# Nanobody substitutions at a surface of ribosomal protein L7A

The target was large subunit ribosomal protein L7A from Candidatus Fimimonas, possibly a single domain of it. The site comprised one face of a helix, part of a strand and the adjoining loops.

Target sequence: MDNNTERTVVGKKQILRFTKANELKRIRIATDADADYVRAIVSVAKAHNVPVETEDTMEQIAHRYGIDVPCGAVGFLK

Starting binder, a 123-residue nanobody (VHH): QVQLQESGGGLVQAGGSLRLSCTTSGLTRSIFYESWFRQAPGEEREFVGAIFIPWGFTDYADSVKGRFTISRDNAKNTFYLQMNSLKTEDTAVYYCAASSKGFIMPPDDYEYWGQGTQVTVSS

In silico complex, binder last:
Amino acid sequence: MDNNTERTVVGKKQILRFTKANELKRIRIATDADADYVRAIVSVAKAHNVPVETEDTMEQIAHRYGIDVPCGAVGFLK
Amino acid sequence: QVQLQESGGGLVQAGGSLRLSCTTSGLTRSIFYESWFRQAPGEEREFVGAIFIPWGFTDYADSVKGRFTISRDNAKNTFYLQMNSLKTEDTAVYYCAASSKGFIMPPDDYEYWGQGTQVTVSS
């Protein structure tokens, strides 16, 4: 299962929505994302038992997933 | 080979303060989160608080929110639990715990545990 070929959603609003709908298998959060942004996502992921991982900066996430701007988080669809 | 060692426990009067330390050694990977738990005799282990390392934000149990603060000194490989306005119900053995793996929420999946330090709060 290759991260670059997986279906994704980006941005806080979409990640929260899909997490609440139990449609994400995991979330990757940028190491340099804003703490309040991260806390909001982690709180909902915790409530829905969605794993959260981190190894990439916002720029690295944007580059890896073809996003034109720095990206604080990406969710991976089931 | 990873070791967590708590220190700073002891006897303190209600209303007082203590700072616990958790020193890490032998790490081969970065710690993603560090947490404190406590356990009083005859009770289940209770979550106290956590710090999420890349971002530095913290989360605390309601019973300690506003009184306890978790912080880190990267240069010393040490985490701190600052405990203020202590109450007799805070009496317990306090454990630090940590994980270098991806997060599992709630934060109760920990790879490494310390051996505990006793905190006793007298009235």

Residues were numbered sequentially along each chain, not by an antibody scheme. All structures and changes in binding were computed, and none was confirmed by measurement.

The target helix presented A35, V38, R39, V42, A45 and K46, flanked by I29–A33 and the V50–E55 loop. The binder's CDR2 lay against the helix and the T31 region, while CDR3 reached target K46 and V52. In each round, substitutions were made in the running best, initially the starting design, and the variant was compared with it.

## The helix and its neighbouring loops

Round 1 tested F57I in CDR2, where the phenylalanine rested against target V38, R39 and V42. The variant was predicted to interact with the target more weakly than the running best. It could not be placed reliably on the target, suggesting that a branched aliphatic chain was a poor substitute for a flat ring on this helix face.

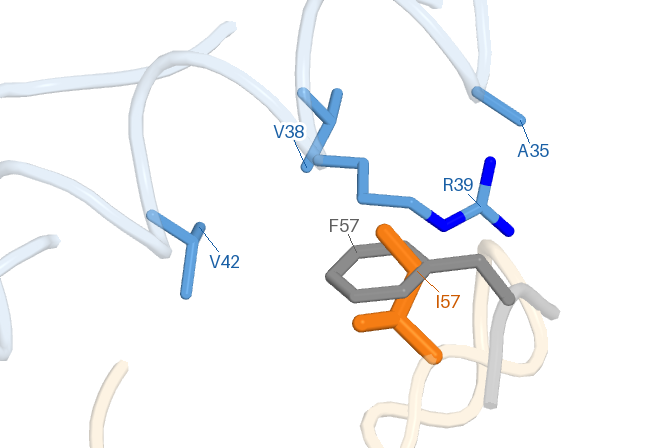
F57I beside target A35, V38, R39 and V42, with the old side chain in gray, the new one in orange and target residues in blue. Here and below, any dashes link polar atoms that lie close in one sampled model; the discussion ignores those that don't recur across predictions.

Round 2 introduced M105W in CDR3, replacing a methionine that touched target K46. The predicted affinity was about level with that of the running best, which was retained. The tryptophan contacted target K46 and V52 and formed a backbone hydrogen bond with V52, while binder F103 lost its hold on that residue. The loop appeared to have traded contacts without net benefit.

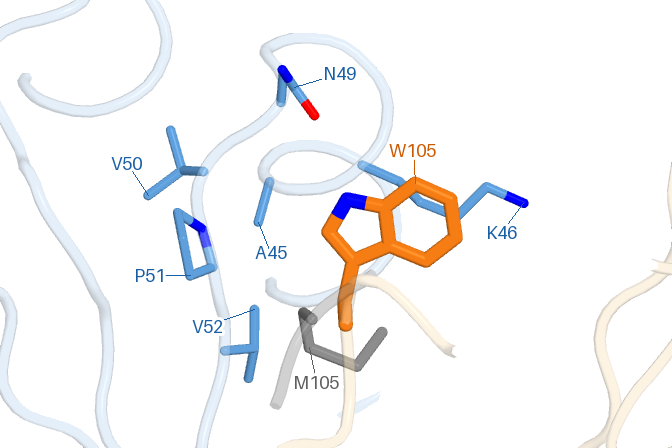
M105W near target K46, P51 and V52, with the old binder laid onto the new pose.

Round 3 combined F32Y/P54D/F57W. Binder F32, in CDR1, lay against target T54, P54 grazed target T31 and T54, and F57 covered the helix. Together, the substitutions were predicted to loosen binding. No dependable pose emerged, and the effects of the added hydroxyl, negative charge and larger ring could not be separated.

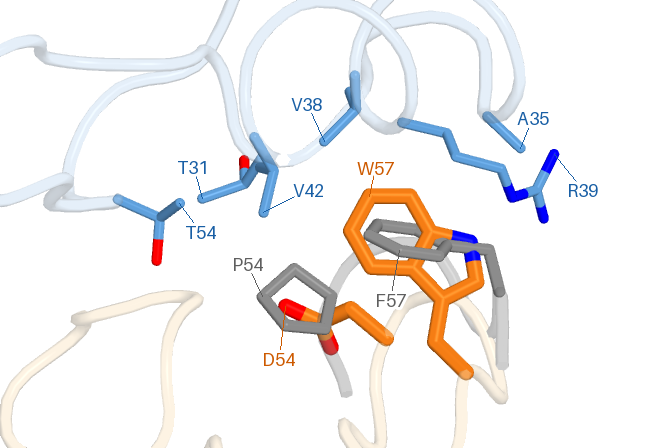
F57W and P54D near target T31, V38, R39, V42 and T54.

Round 4 tested F32Y/F103Q/P106E. Binder F32 touched target T54, F103 met target V52 through both packing and a backbone hydrogen bond, and P106 only brushed target N49. Overall, this variant was predicted to bind more weakly. Its placement was uncertain. A polar glutamine may have suited the valine poorly, but it was not tested alone.

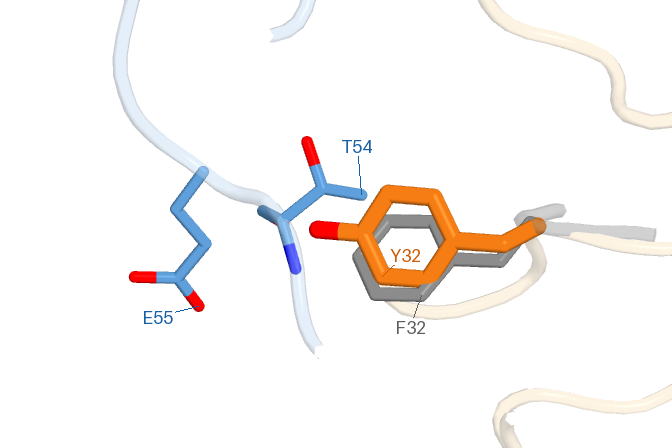
F32Y near target T54 and E55, with the variant laid onto the earlier design's pose.

Round 5 made the CDR2 substitution D59Y, at an aspartate that formed a salt bridge with target K46. The computed interaction was weaker than that of the running best. The variant had no well-defined pose, plausibly because a neutral ring could not replace the charge pairing with the lysine.

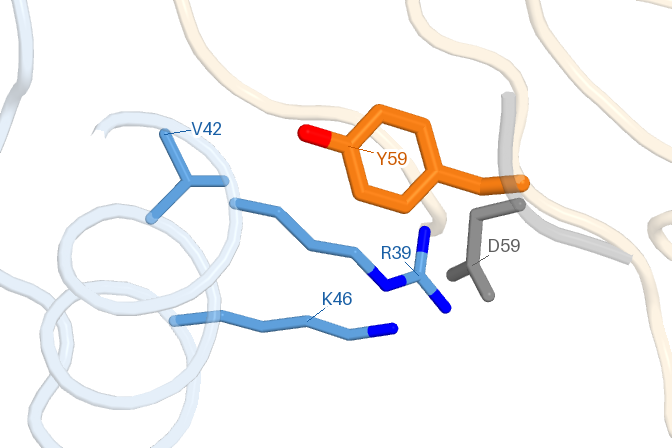
D59Y near target R39, V42 and K46, with the variant laid onto the earlier design's pose.

## The T31 region and the V50–E55 loop

Round 6 combined F32V/P54R/M105L. Binder F32 contacted target T54, P54 sat at the fringe of target T31 and T54, and M105 touched target K46. A gain in affinity was predicted, and the variant became the running best.

Binder R54 lay against target T31 and hydrogen-bonded to its backbone, whereas V32 and L105 made little contact. Binder W55 moved its hydrogen bond from the backbone of target A30 to that of A33 and lost contact with I29 and T54, while binder F103 gained target T54. The arginine's reach may have helped, although no substitution could be credited individually.

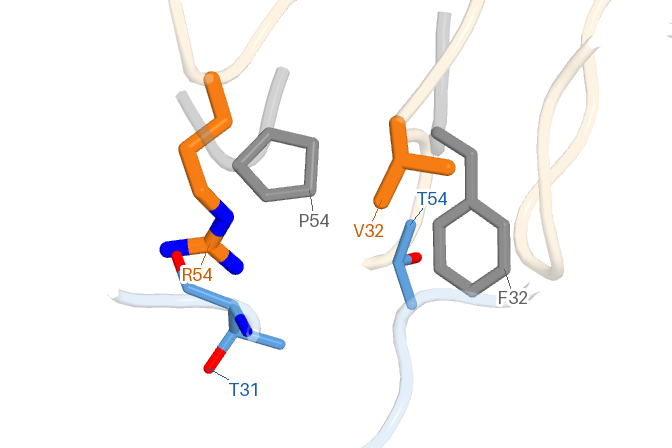
F32V and P54R beside target T31 and T54.

Round 7 introduced G102R in CDR3, where the glycine skimmed target V52, E53 and T54. The substitution was predicted to loosen binding. The arginine formed a salt bridge with target E53, touched E55 and made a backbone hydrogen bond with T54, but it also approached the like-charged target R28. That repulsion, with the loss of packing by binder D59 and I104 against target K46, may have outweighed the gains.

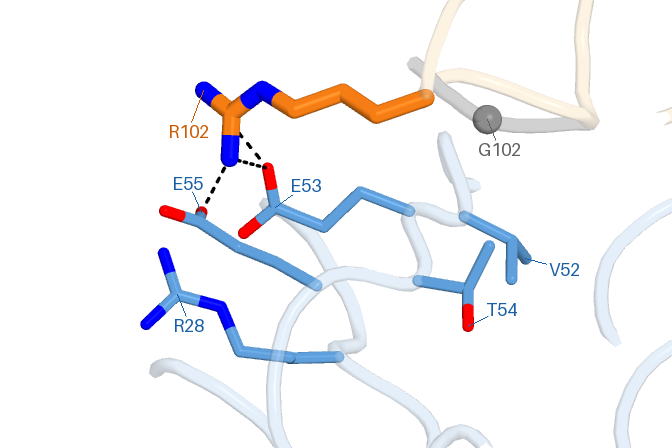
G102R among target R28, V52, E53, T54 and E55.

Round 8 tested R54S/D59M/G102E. Binder R54 was hydrogen-bonded to target T31, D59 was paired with target K46, and G102 lay lightly along the target loop. All told, weaker binding was predicted. No reliable complex was obtained. Losing the salt bridge, shortening the arginine or placing an acid near target E53 and E55 could each have contributed.

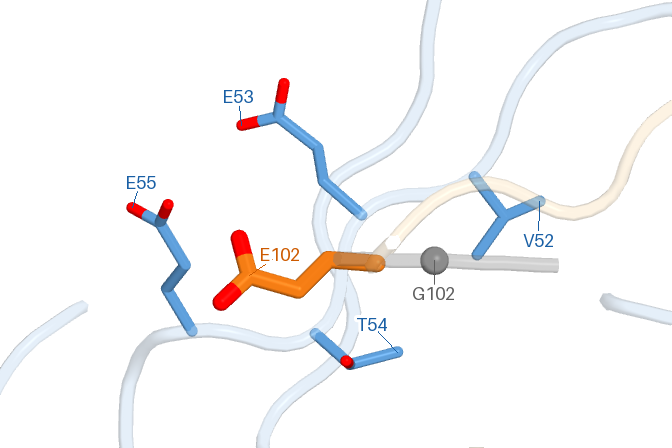
G102E near target V52, E53, T54 and E55.

## The helix face from V38 to K46

Round 9 made the substitution F57D, at the ring then resting on target V38 and R39. The interaction was predicted to be far weaker than that of the running best. The variant did not settle into a clear pose. Although aspartate could in principle pair with target R39, this position appeared to need nonpolar cover for the valine and the arginine's aliphatic stem.

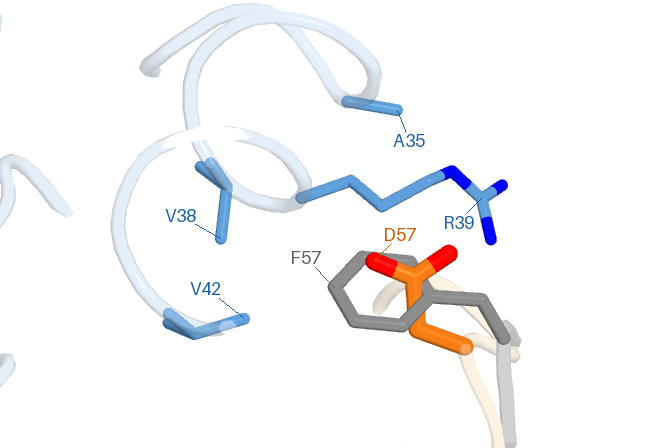
F57D near target A35, V38, R39 and V42, with the variant laid onto the earlier design's pose.

Round 10 combined R54Y/F57Y/I104L. Binder R54 engaged target T31, F57 touched target V38 and R39, and I104 in CDR3 lay against target V42, A45 and K46. A loss in affinity was predicted. Both tyrosines kept the earlier packing, but Y54 lacked the hydrogen bond to target T31. Binder L104 touched target A45 and K46, and F103 gained target V42. These contacts did not single out a cause.

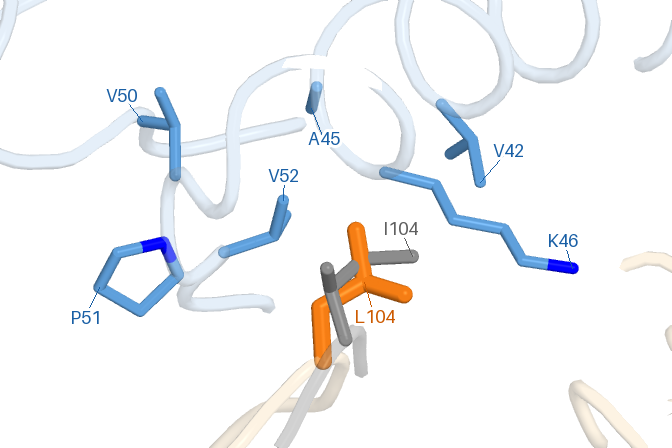
I104L beside target V42, A45, K46 and V52.

Round 11 tested I104L alone, again replacing the isoleucine next to target V42, A45 and K46. The substitution was predicted to tighten binding and was carried forward. The leucine kept target A45 and K46, while binder F103 took over V42 and binder W55 regained target T54. Moving the side-chain branch outward may have made room for the neighbouring ring. The result also implicated one or both tyrosines in the previous round's loss.

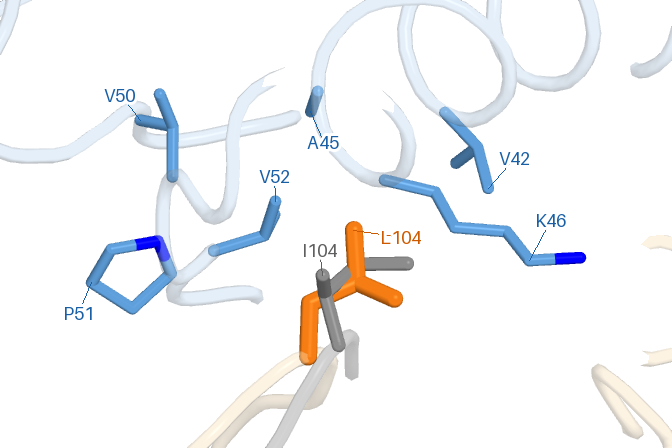
I104L near target V42, A45, K46, V50 and P51.

Round 12 combined F57I/K101R/F103R. Binder F57 covered target V38, R39 and V42, while K101 touched target E55 and shared a backbone hydrogen bond with target T54. Binder F103 contacted target V42, V52 and T54. The variant was predicted to bind far more weakly. Its pose was unresolved, and the removal of both aromatic rings from a largely nonpolar surface was the likeliest explanation.

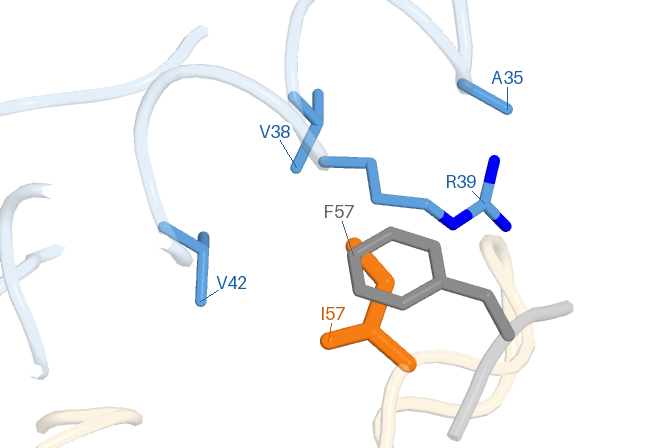
F57I beside target A35, V38, R39 and V42.

## The periphery and centre of the interface

Round 13 tested F52I/I53T/K101R. In CDR2, F52 touched target V42 and I53 had no lasting contact, while K101 in CDR3 engaged target T54 and E55. The predicted interaction was stronger, and this variant became the running best.

Binder I52 kept target V42, T53 remained out of contact, and R101 retained the backbone bond to target T54 without touching E55. Binder W55 lost target T54, and binder Y60 lost a backbone hydrogen bond to target K46. The contacts did not account for the gain, though they suggested that K101R was not the main liability in round 12.

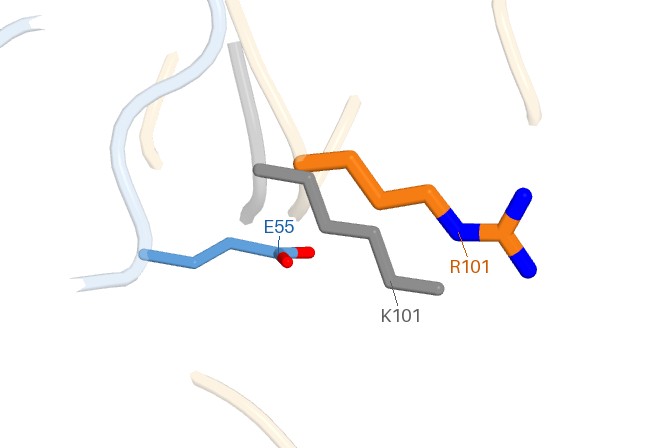
K101R beside target E55.

Round 14 introduced Y110M at a CDR3 position with no persistent target contact. Affinity was predicted to fall relative to the running best. The methionine also stayed clear of the target, so any effect was presumably indirect, perhaps through the shape of the loop.

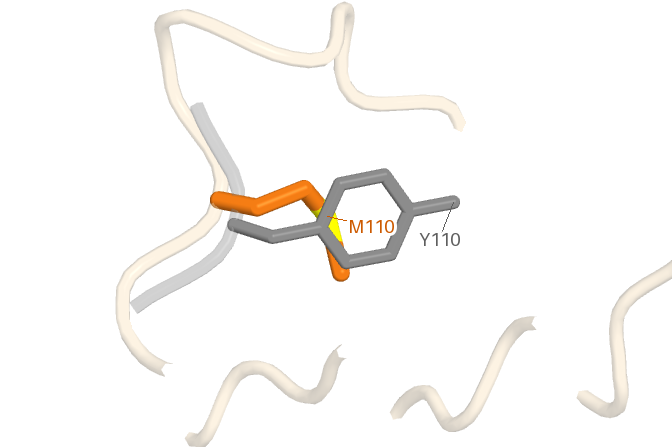
Y110M, with no target residue close enough to be drawn.

Round 15 combined F57L/G102S/L105W. Binder F57 lay against target A35, V38 and R39, G102 grazed target V52–T54, and L105 brushed target P51. The substitutions were predicted to loosen binding greatly. Binder L57 no longer reached target A35, S102 made only marginal contact, and W105 touched target K46. Binder V32 and R101 lost their contacts with target T54, and D59 its packing against target K46. Loss of the ring was a plausible contributor, given round 1, but was not isolated.

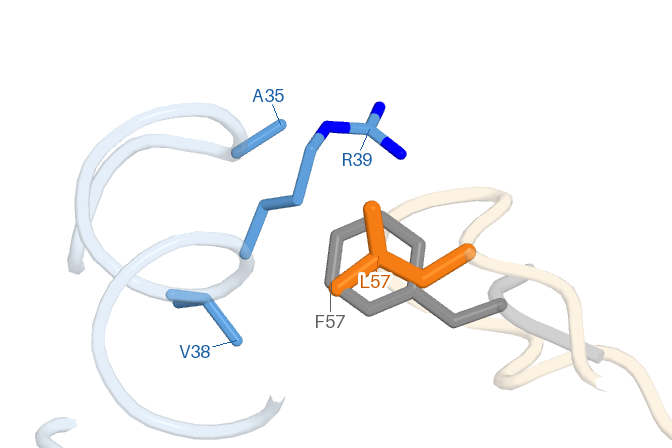
F57L beside target A35, V38 and R39.

Round 16 tested F103R alone, replacing the ring that spanned target V42, V52 and T54 at a position backbone-bonded to V52. Far weaker binding was predicted. The arginine only skimmed target V52 and E53, the backbone bond passed to binder L104, and binder I52 lost target V42. Although binder G102 gained a backbone bond to target T54, such bonds apparently could not replace the ring's hydrophobic packing.

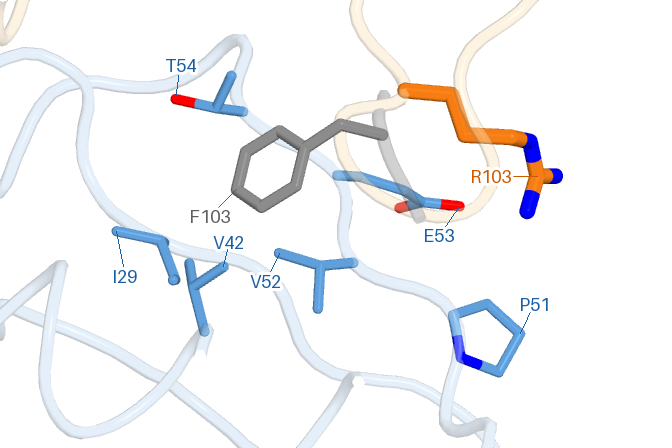
F103R near target I29, V42, V52, E53 and T54.

Round 17 combined F57G/R101Y/L104W. Binder F57 covered target A35, V38 and R39, R101 was backbone-bonded to target T54, and L104 touched target A45 and K46. The computed interaction was far weaker than that of the running best. No credible pose was found. Glycine would have left the helix face uncovered and tryptophan may have crowded it, but the effects were not separable.

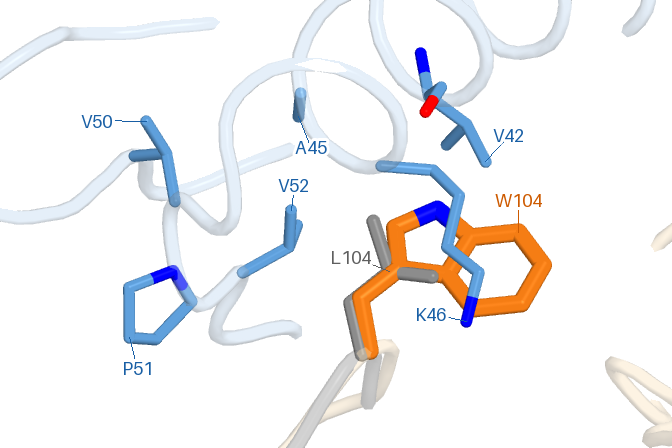
L104W near target V42, A45, K46 and V52.

## The complete interface

The best design was that of round 13, carrying F32V/F52I/I53T/P54R/K101R/I104L/M105L. It was predicted to bind far more strongly than the starting design, with moderate confidence in the modelled interface.

Final sequence: QVQLQESGGGLVQAGGSLRLSCTTSGLTRSIVYESWFRQAPGEEREFVGAIITRWGFTDYADSVKGRFTISRDNAKNTFYLQMNSLKTEDTAVYYCAASSRGFLLPPDDYEYWGQGTQVTVSS

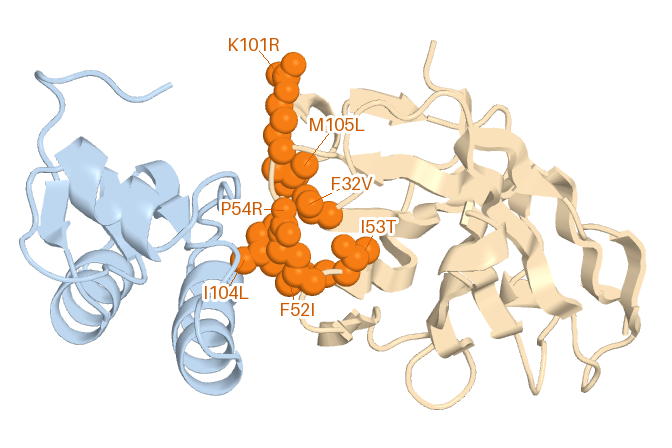
The final complex, with the target in pale blue, the binder in pale orange and side chains that differ from the start as orange spheres.

The predictions favored an aromatic core, with binder F57 on target A35, V38 and R39, and binder F103 across target V42, V52 and T54. Every variant that replaced either ring fared worse. Binder W55, which was never varied, covered target I29, T31, A35 and V38.

Around this core, the predictions favored an acid at binder position 59 to pair with target K46, and leucine over isoleucine at 104 against target A45 and K46. Backbone hydrogen bonds from binder 101 and 103 held target T54 and V52. Binder V32, I52 and R54 contacted target T54, V42 and T31, respectively, but were supported only in combination with other substitutions.

The changes to avoid were charge or loss of the ring at binder 57 and 103, removal of the acid at 59, and probably any side chain in place of G102. Binder Y110 was also best retained despite lying outside the contact surface.